# Side-chain substitutions in a minibinder against a ubiquitin-like domain

The target was a ubiquitin-like domain-containing protein from Endopterygota, possibly just one domain of it: MIITLKNLQQQTFTIEIDPSKTVKDLKDKIEAQEKYPALHQKLIYAGKILVDDDPLTQYNIDEKKFIVVMVSKPKVAETSTSNTDDAAKERTRYF

The starting minibinder had 79 residues: SPADEEAIRGIGRFIMDRAEDTVRENPGNPEMKRRIINFLGEIFRLILRRRAGARADEAAIARRARRFVRRMRRRFRDL

Co-folded model of the target and the binder:
């Protein structure tokens, strides 16, 4: 099947993959083609974050639609500070 | 469905956090900021269509998406 992916900057690309493969296999192909580290990828489709061990068939991917791909930066320093306002973020509805 | 709305809320927070981080990581790049805001508008339209189902009113969705994009422009102005 041919999967269309789109990032936050509205850039699109395609991956050809056997739908019996897993989400992890898709992330590995994305890394090979686009150089996004697979471990830092989040894939979003139909209101769900795709889970690495799931077969792609589980998500009923429509080839006429796109999967959102998001990538954390390869990191600089990671701080483990907990001063974020997580309670307010939990209540926030952006969409 | 309530489960769908909870999932949309969590994913929406995640998408917004990533969008803000991306703008902060690319200071002085108004073209990237514009593309990110337009992407958020595209996501909002998809969510509105999902909520409306077969009764989707595309003109109303477009009007709401334009207002959402204006709100996002204000939110991202000083990032």
């Amino acid at each position: 099947m041919i999967i269309t992916l789109k990032n936050l900057q509205q850039q699109t690309f395609t991956i050809e993959i056997d739908p019996s493969k897993t989400v992890k296999d898709l992330k590995d192909k994305i890394e090979a083609q686009e150089k996004y580290p697979a471990l830092h990828q989040k894939l979003i489709y139909a209101g769900k974050i795709l889970v690495d061990d799931d077969p792609l068939t589980q998500y009923n991917i429509d080839e006429k639609k796109f999967i959102v791909v998001m990538v954390s930066k390869p990191k600089v320093a990671e701080t483990s500070t907990s001063n974020t306002d997580d309670a307010a973020k939990e209540r926030t509805r952006y969409f | 469905s309530p489960a769908d709305e909870e999932a949309i809320r969590g994913i929406g927070r995640f998408i917004m956090d990533r969008a803000e981080d991306t703008v902060r990581e690319n200071p002085g790049n108004p073209e990237m900021k514009r593309r990110i805001i337009n992407f958020l508008g595209e996501i909002f339209r998809l969510i509105l269509r999902r909520r409306a189902g077969a009764r989707a009113d595309e003109a109303a969705i477009a009007r709401r998406a334009r207002r959402f994009v204006r709100r996002m422009r204000r939110r991202f102005r000083d990032l």

The site centred on the target's β-sheet, where Ile44, Val68 and Met70 formed a hydrophobic patch with the loop residue Leu8. Around it lay the target's Gln9, its Ala46–Ile49 loop, and a positively charged rim of Lys6, Lys42, Lys48 and Lys73. Helices 1 and 2 of the starting binder covered this surface, and all three helices touched the target's C-terminal tail, which ends in Tyr94 and Phe95.

Every structure and effect described here was predicted, and none was measured. Each design made one substitution in the parent, meaning the best sequence up to that point.

## Around the hydrophobic patch

L40K, in helix 2, was predicted to destabilize the complex severely and was discarded. The binder's Leu40 had only grazed target Phe95, and the lysine variant could not be placed reliably on the target, so its contacts are unknown. A long, charged side chain may be costly to accommodate beside a hydrophobic surface, where it would have to give up some of its surrounding water.

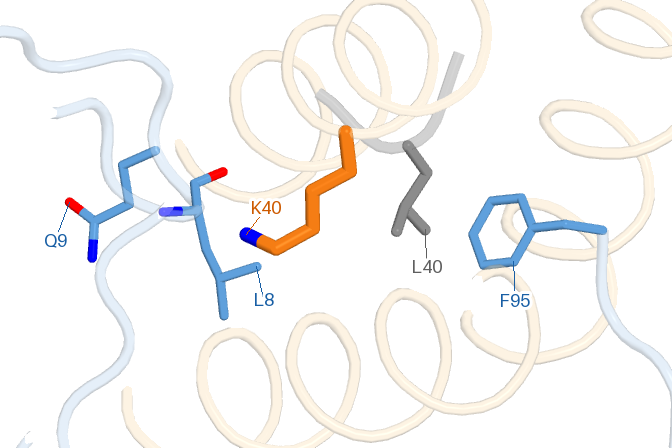
L40K laid onto the parent's pose, with the old side chain in gray, the new one in orange, and target Leu8, Gln9 and Phe95 in blue. Dashes in these pictures mark polar contacts in a single prediction; the text counts only contacts that most of the models share.

F14Y, in helix 1, made the modelled interaction stronger, and this design became the parent. The binder's Phe14 had rested against target Lys42, Ile44 and Met70, and tyrosine kept Lys42 and Met70 while leaving Ile44. Elsewhere, binder Thr22 reached target Leu8 and binder Ile15 drew away from target Met70. Tyrosine retains the aromatic ring and adds a polar tip, which plausibly suits the boundary between a hydrophobic patch and a lysine, although no hydrogen bond to the hydroxyl was seen.

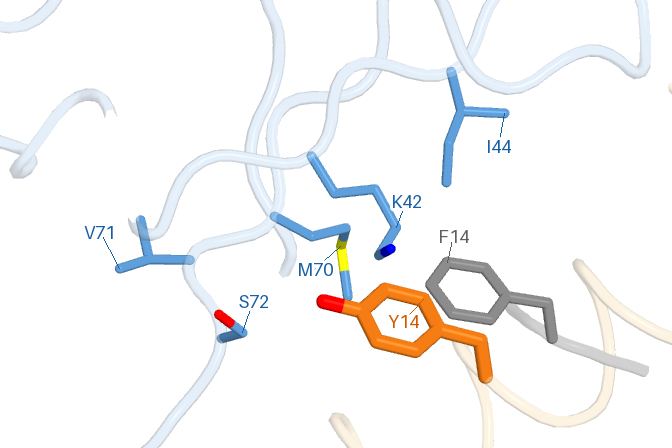
F14Y beside target Lys42, Ile44, Met70, Val71 and Ser72.

With R18F, one turn further along helix 1, the modelled interaction became much weaker, so arginine stayed. The binder's Arg18 had lain against target Met70, near the like charge of Lys73. Phenylalanine removed that charge pairing and touched target Leu8, Met70, Val71 and Ser72. However, the binder shifted, and its Met16, Thr22 and Leu46 parted from target Tyr94, Leu8 and Phe66, respectively. The ring may have gained its local packing at the expense of the overall fit.

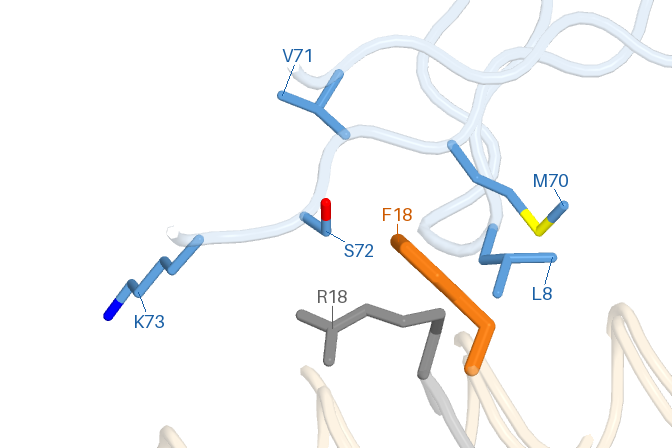
R18F with target Leu8, Met70, Val71, Ser72 and Lys73.

## The target's tail and the Gly47 loop

F44H, in helix 2, was predicted to destabilize the complex greatly and was not kept. Both side chains lay against target Phe95, while binder Thr22 lost target Leu8 and binder Ile15 regained target Met70. Histidine is smaller and more polar than phenylalanine, so it may have made a poorer partner for the target's ring or for the binder's own core. A contact can persist even when its chemistry has changed considerably.

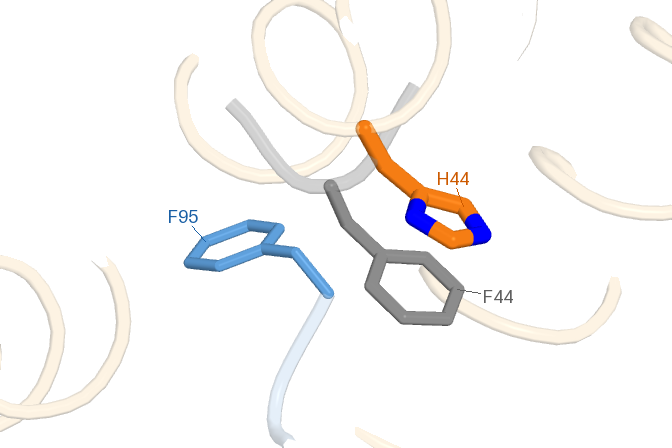
F44H next to target Phe95.

The modelled interaction weakened sharply with A7H, near the start of helix 1, and alanine was retained. The binder's Ala7 had just brushed target Gly47, and histidine made only glancing contact with Gly47, Lys48 and Ile49. More distant changes included a new backbone hydrogen bond between binder Arg35 and target Gln10, and lost packing by binder Met16, Thr22 and Ile43. A bulky ring beside this loop may have disturbed how the helices sat, though the local contacts do not establish that.

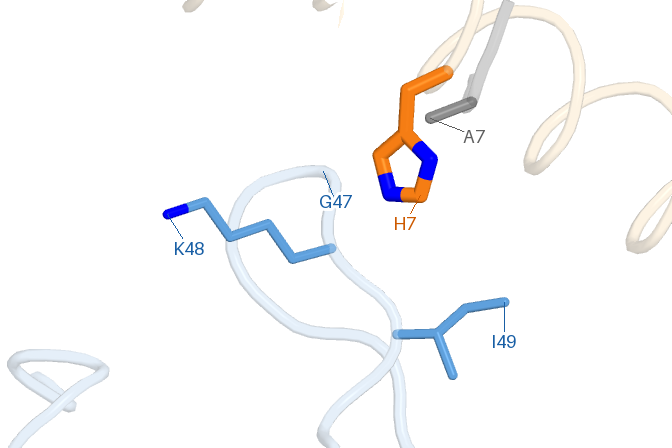
A7H beside target Gly47, Lys48 and Ile49.

R50N, in helix 2, left the predicted stability about the same, and the parent was unchanged. The binder's Arg50 had formed a hydrogen bond to the backbone of target Ala46, whereas asparagine leaned on Gly47 and Lys48. The binder also moved, its Ile11 exchanging target Ile44, Gly47 and Lys48 for Lys42. The two arrangements appeared to be comparable ways of meeting this loop.

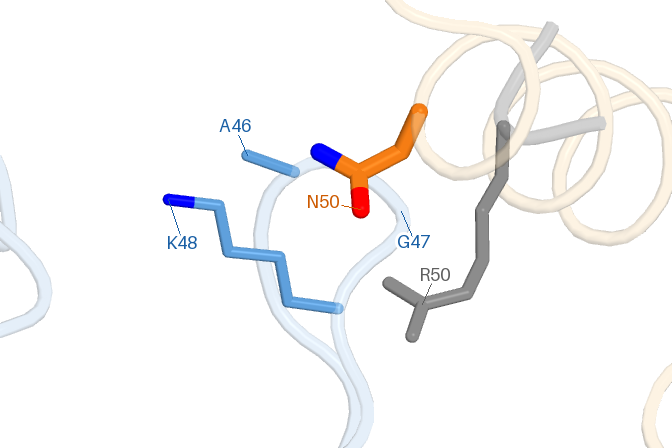
R50N with target Ala46, Gly47 and Lys48, the parent binder laid onto the new pose.

## Helix 2 and the Leu8 and Gly47 loops

M32Q was predicted to make the complex far less stable and was dropped. Glutamine packed against target Gln9 just as methionine had. Binder Thr22 lost target Leu8, while binder Ile15 gained target Met70 and Phe95, and binder Phe39 gained target Phe66. The substitution put a polar amide in place of a nonpolar side chain of similar length, but the contacts do not explain so large a penalty.

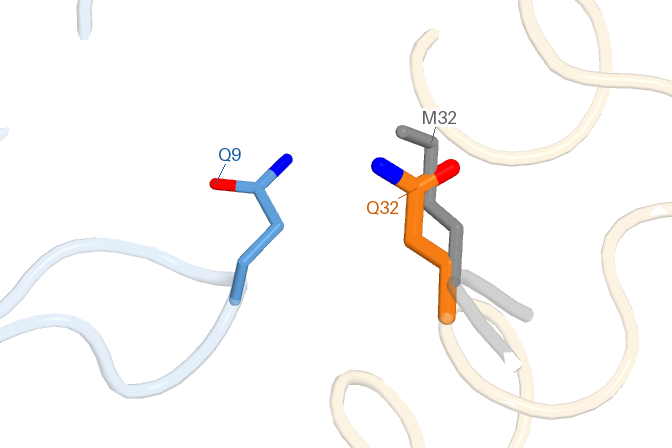
M32Q next to target Gln9.

L40T was predicted to stabilize the complex and was carried forward, making F14Y/L40T the parent. Where the binder's Leu40 had grazed target Phe95, threonine lightly touched Leu8. The binder settled into a different pose, with its Ile15 on target Met70, its Arg18 on Ser72 and its Thr22 on Gln9, while its Ile11 left Ile44, Gly47 and Lys48.

Because threonine itself touched so little, the benefit probably came from this repositioning. A short, uncharged side chain may have allowed a fit that the long, charged lysine could not. One unfavorable substitution therefore need not rule out a position.

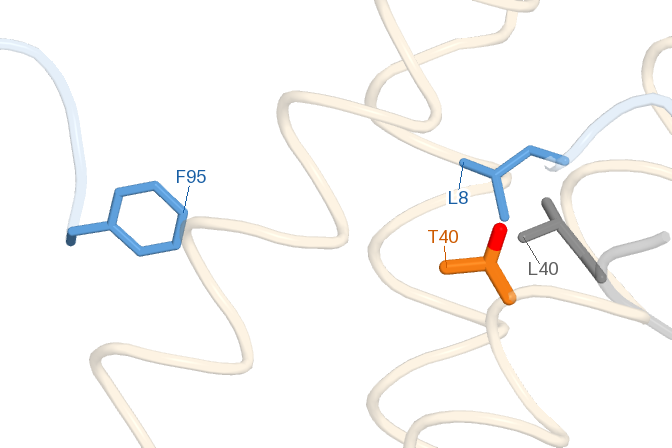
L40T with target Leu8 and Phe95.

R50E made no appreciable difference to the modelled interaction and was not adopted. In the new parent, binder Arg50 lay against target Gly47 and Lys48, close to the lysine's positive charge. Glutamate kept the same packing but formed no salt bridge. Reversing a charge can look attractive, yet at the edge of an interface water may screen much of the effect.

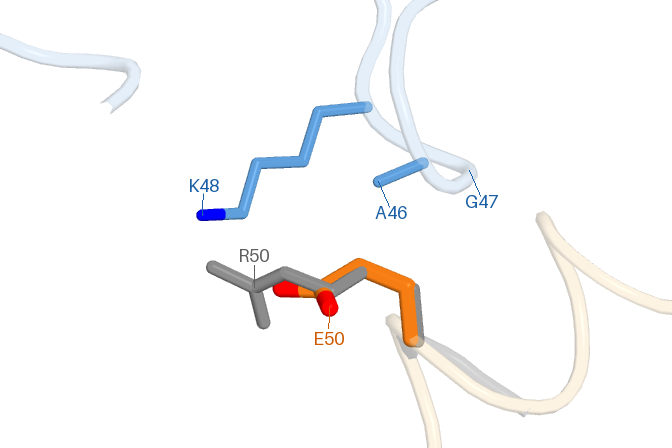
R50E beside target Ala46, Gly47 and Lys48.

I36Y weakened the modelled interaction drastically, so isoleucine remained. The binder's Ile36 had made only slight contact with target Leu8 in the parent, and the tyrosine variant yielded no dependable bound structure. The larger ring may not have fitted between helix 2 and this loop. Slight contact does not necessarily mean there is room to grow.

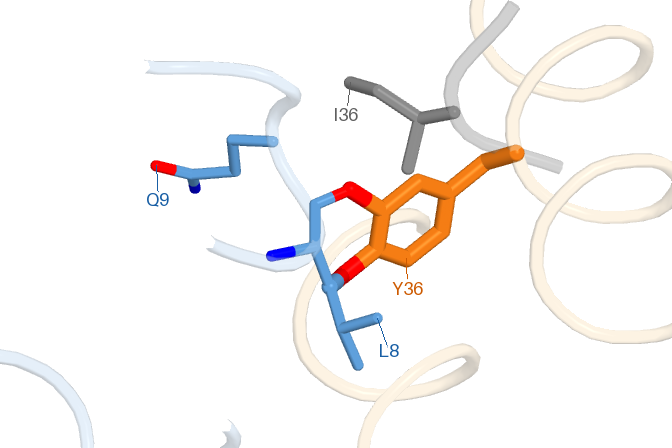
I36Y with target Leu8 and Gln9.

Predicted stability held steady with I47V, which was not carried forward. Isoleucine and valine both rested on target Gly47, where the lack of a side chain leaves the backbone accessible. Valine is likewise branched and hydrophobic, and the extra carbon of isoleucine apparently added little.

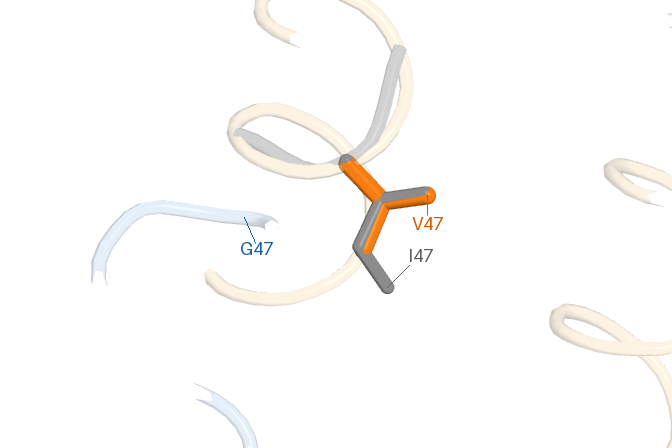
I47V next to target Gly47.

## The periphery of the interface

R13Y, in helix 1, left the modelled interaction essentially as it was, and arginine was kept. In the starting complex, binder Arg13 had engaged the target's tail, including a hydrogen bond to the backbone of Lys89. In the current parent it had no lasting target contact, and tyrosine found none either, which probably explains why such different chemistry was tolerated.

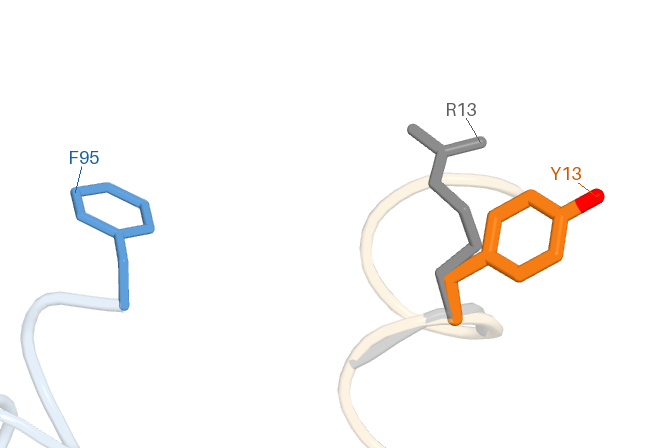
R13Y shown with target Phe95.

L46A, in helix 2, was predicted neither to stabilize nor to destabilize the complex noticeably, so the parent stood. The binder's Leu46 had initially packed against target Phe66 but by now only skimmed Gly47, as did alanine. Most of the leucine side chain seemed dispensable in this pose.

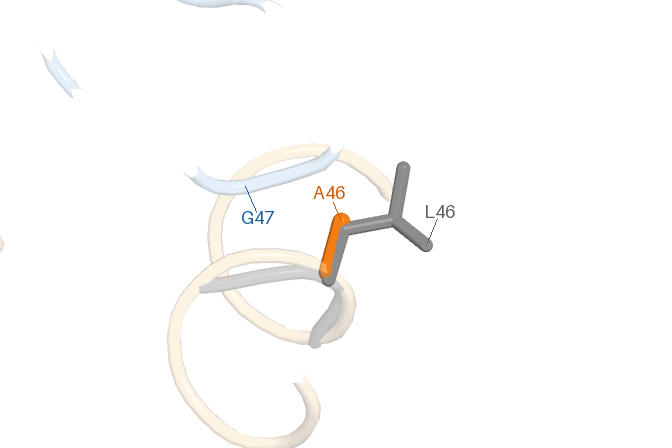
L46A beside target Gly47.

M32A had little effect on predicted stability and was not retained. Alanine gave up the packing of binder Met32 against target Gln9 and made no steady contact in its place. That packing thus seemed unimportant, suggesting that the earlier M32Q penalty came from introducing glutamine more than from removing methionine. The two designs had different parents, however, which limits the comparison.

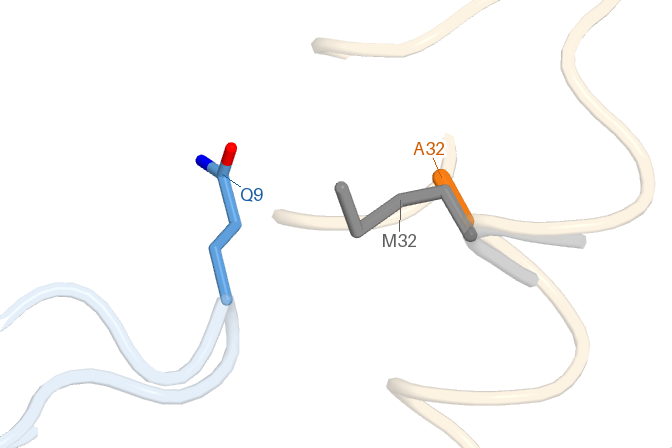
M32A shown with target Gln9.

With E25R, at the end of helix 1, the modelled interaction was about as strong as before, and glutamate stayed. The binder's Glu25 had faintly touched target Gln9. Arginine had no consistent partner on the target, although neighboring binder Asn26 gained a hydrogen bond to Gln9. An exposed hydrogen bond largely replaces bonds to water, which may be why it brought no clear gain.

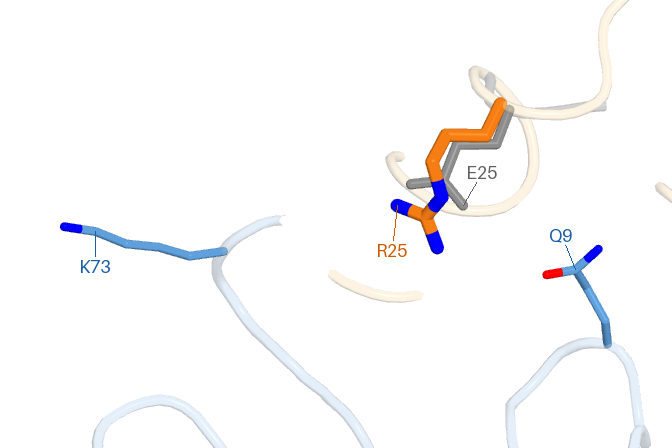
E25R with target Gln9 and Lys73.

## Packing against Lys48 and Met70

R50N, now made in the F14Y/L40T parent, was neutral for predicted stability and was set aside. Asparagine preserved the packing against target Gly47 and Lys48 while removing the positive charge near that lysine. With arginine, glutamate and asparagine all performing similarly, charge appeared to matter little at binder position 50.

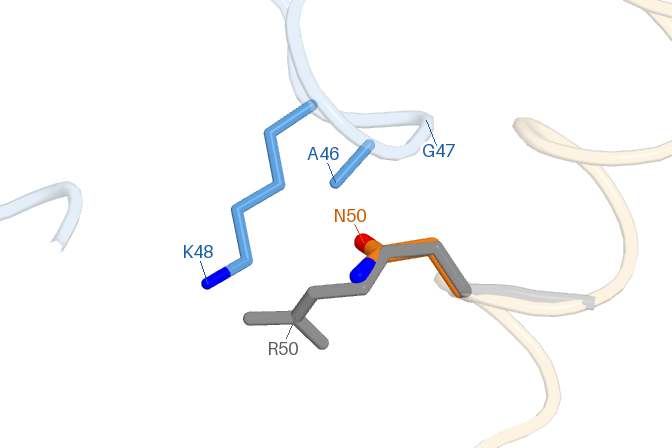
R50N beside target Ala46, Gly47 and Lys48.

I15V, in helix 1, produced no clear change in the modelled interaction, and isoleucine was kept. Both side chains packed against target Met70. The smaller branched residue seemed sufficient, perhaps because a flexible methionine can adjust to a small change in its neighbor.

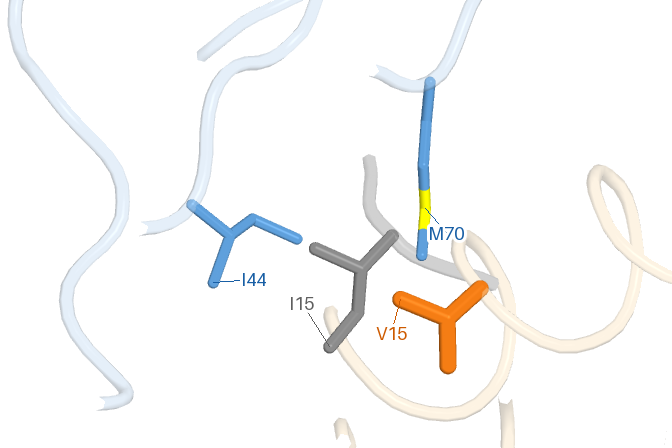
I15V with target Ile44 and Met70.

## The interface as a whole

The best design was F14Y/L40T, predicted with a confident interface to form a much more stable complex than the starting binder. Its sequence was: SPADEEAIRGIGRYIMDRAEDTVRENPGNPEMKRRIINFTGEIFRLILRRRAGARADEAAIARRARRFVRRMRRRFRDL

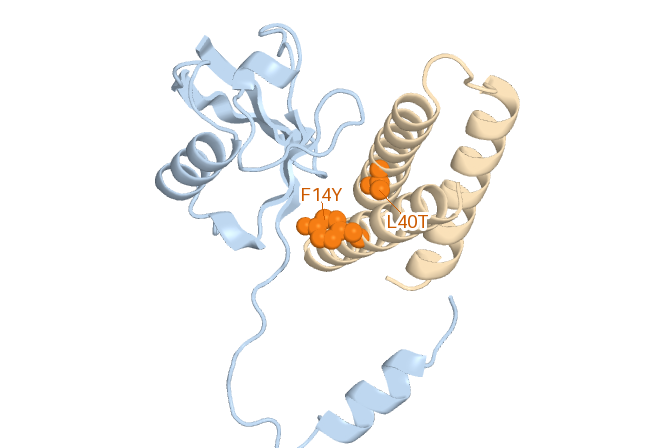
The final complex, with the target in pale blue, the binder in pale orange, and the F14Y and L40T side chains as orange spheres.

The predictions favored a binder that covered the target's β-sheet patch with hydrophobic side chains, and steady contacts with the tail were absent from the final model. On helix 2, the aromatic Phe39 lay among target Lys6, Leu8, Gln10, Phe66 and Val68, and the aliphatic Ile43 covered target Ile44, Val68 and Met70. Neither was substituted, so their importance is inferred from contacts alone. On helix 1, the preferred residues around target Met70 were tyrosine at position 14, isoleucine or valine at 15, and arginine over phenylalanine at 18, with binder Thr22 meeting target Leu8 and Gln9.

Beside the target's Leu8, the predictions favored a small, uncharged threonine at binder position 40. Either isoleucine or valine served at 47, and binder positions 13, 25, 46 and 50 tolerated the changes tried without benefiting. The models argued against lysine at 40, bulky rings at 7, 18 and 36, and the more polar replacements histidine at 44 and glutamine at 32.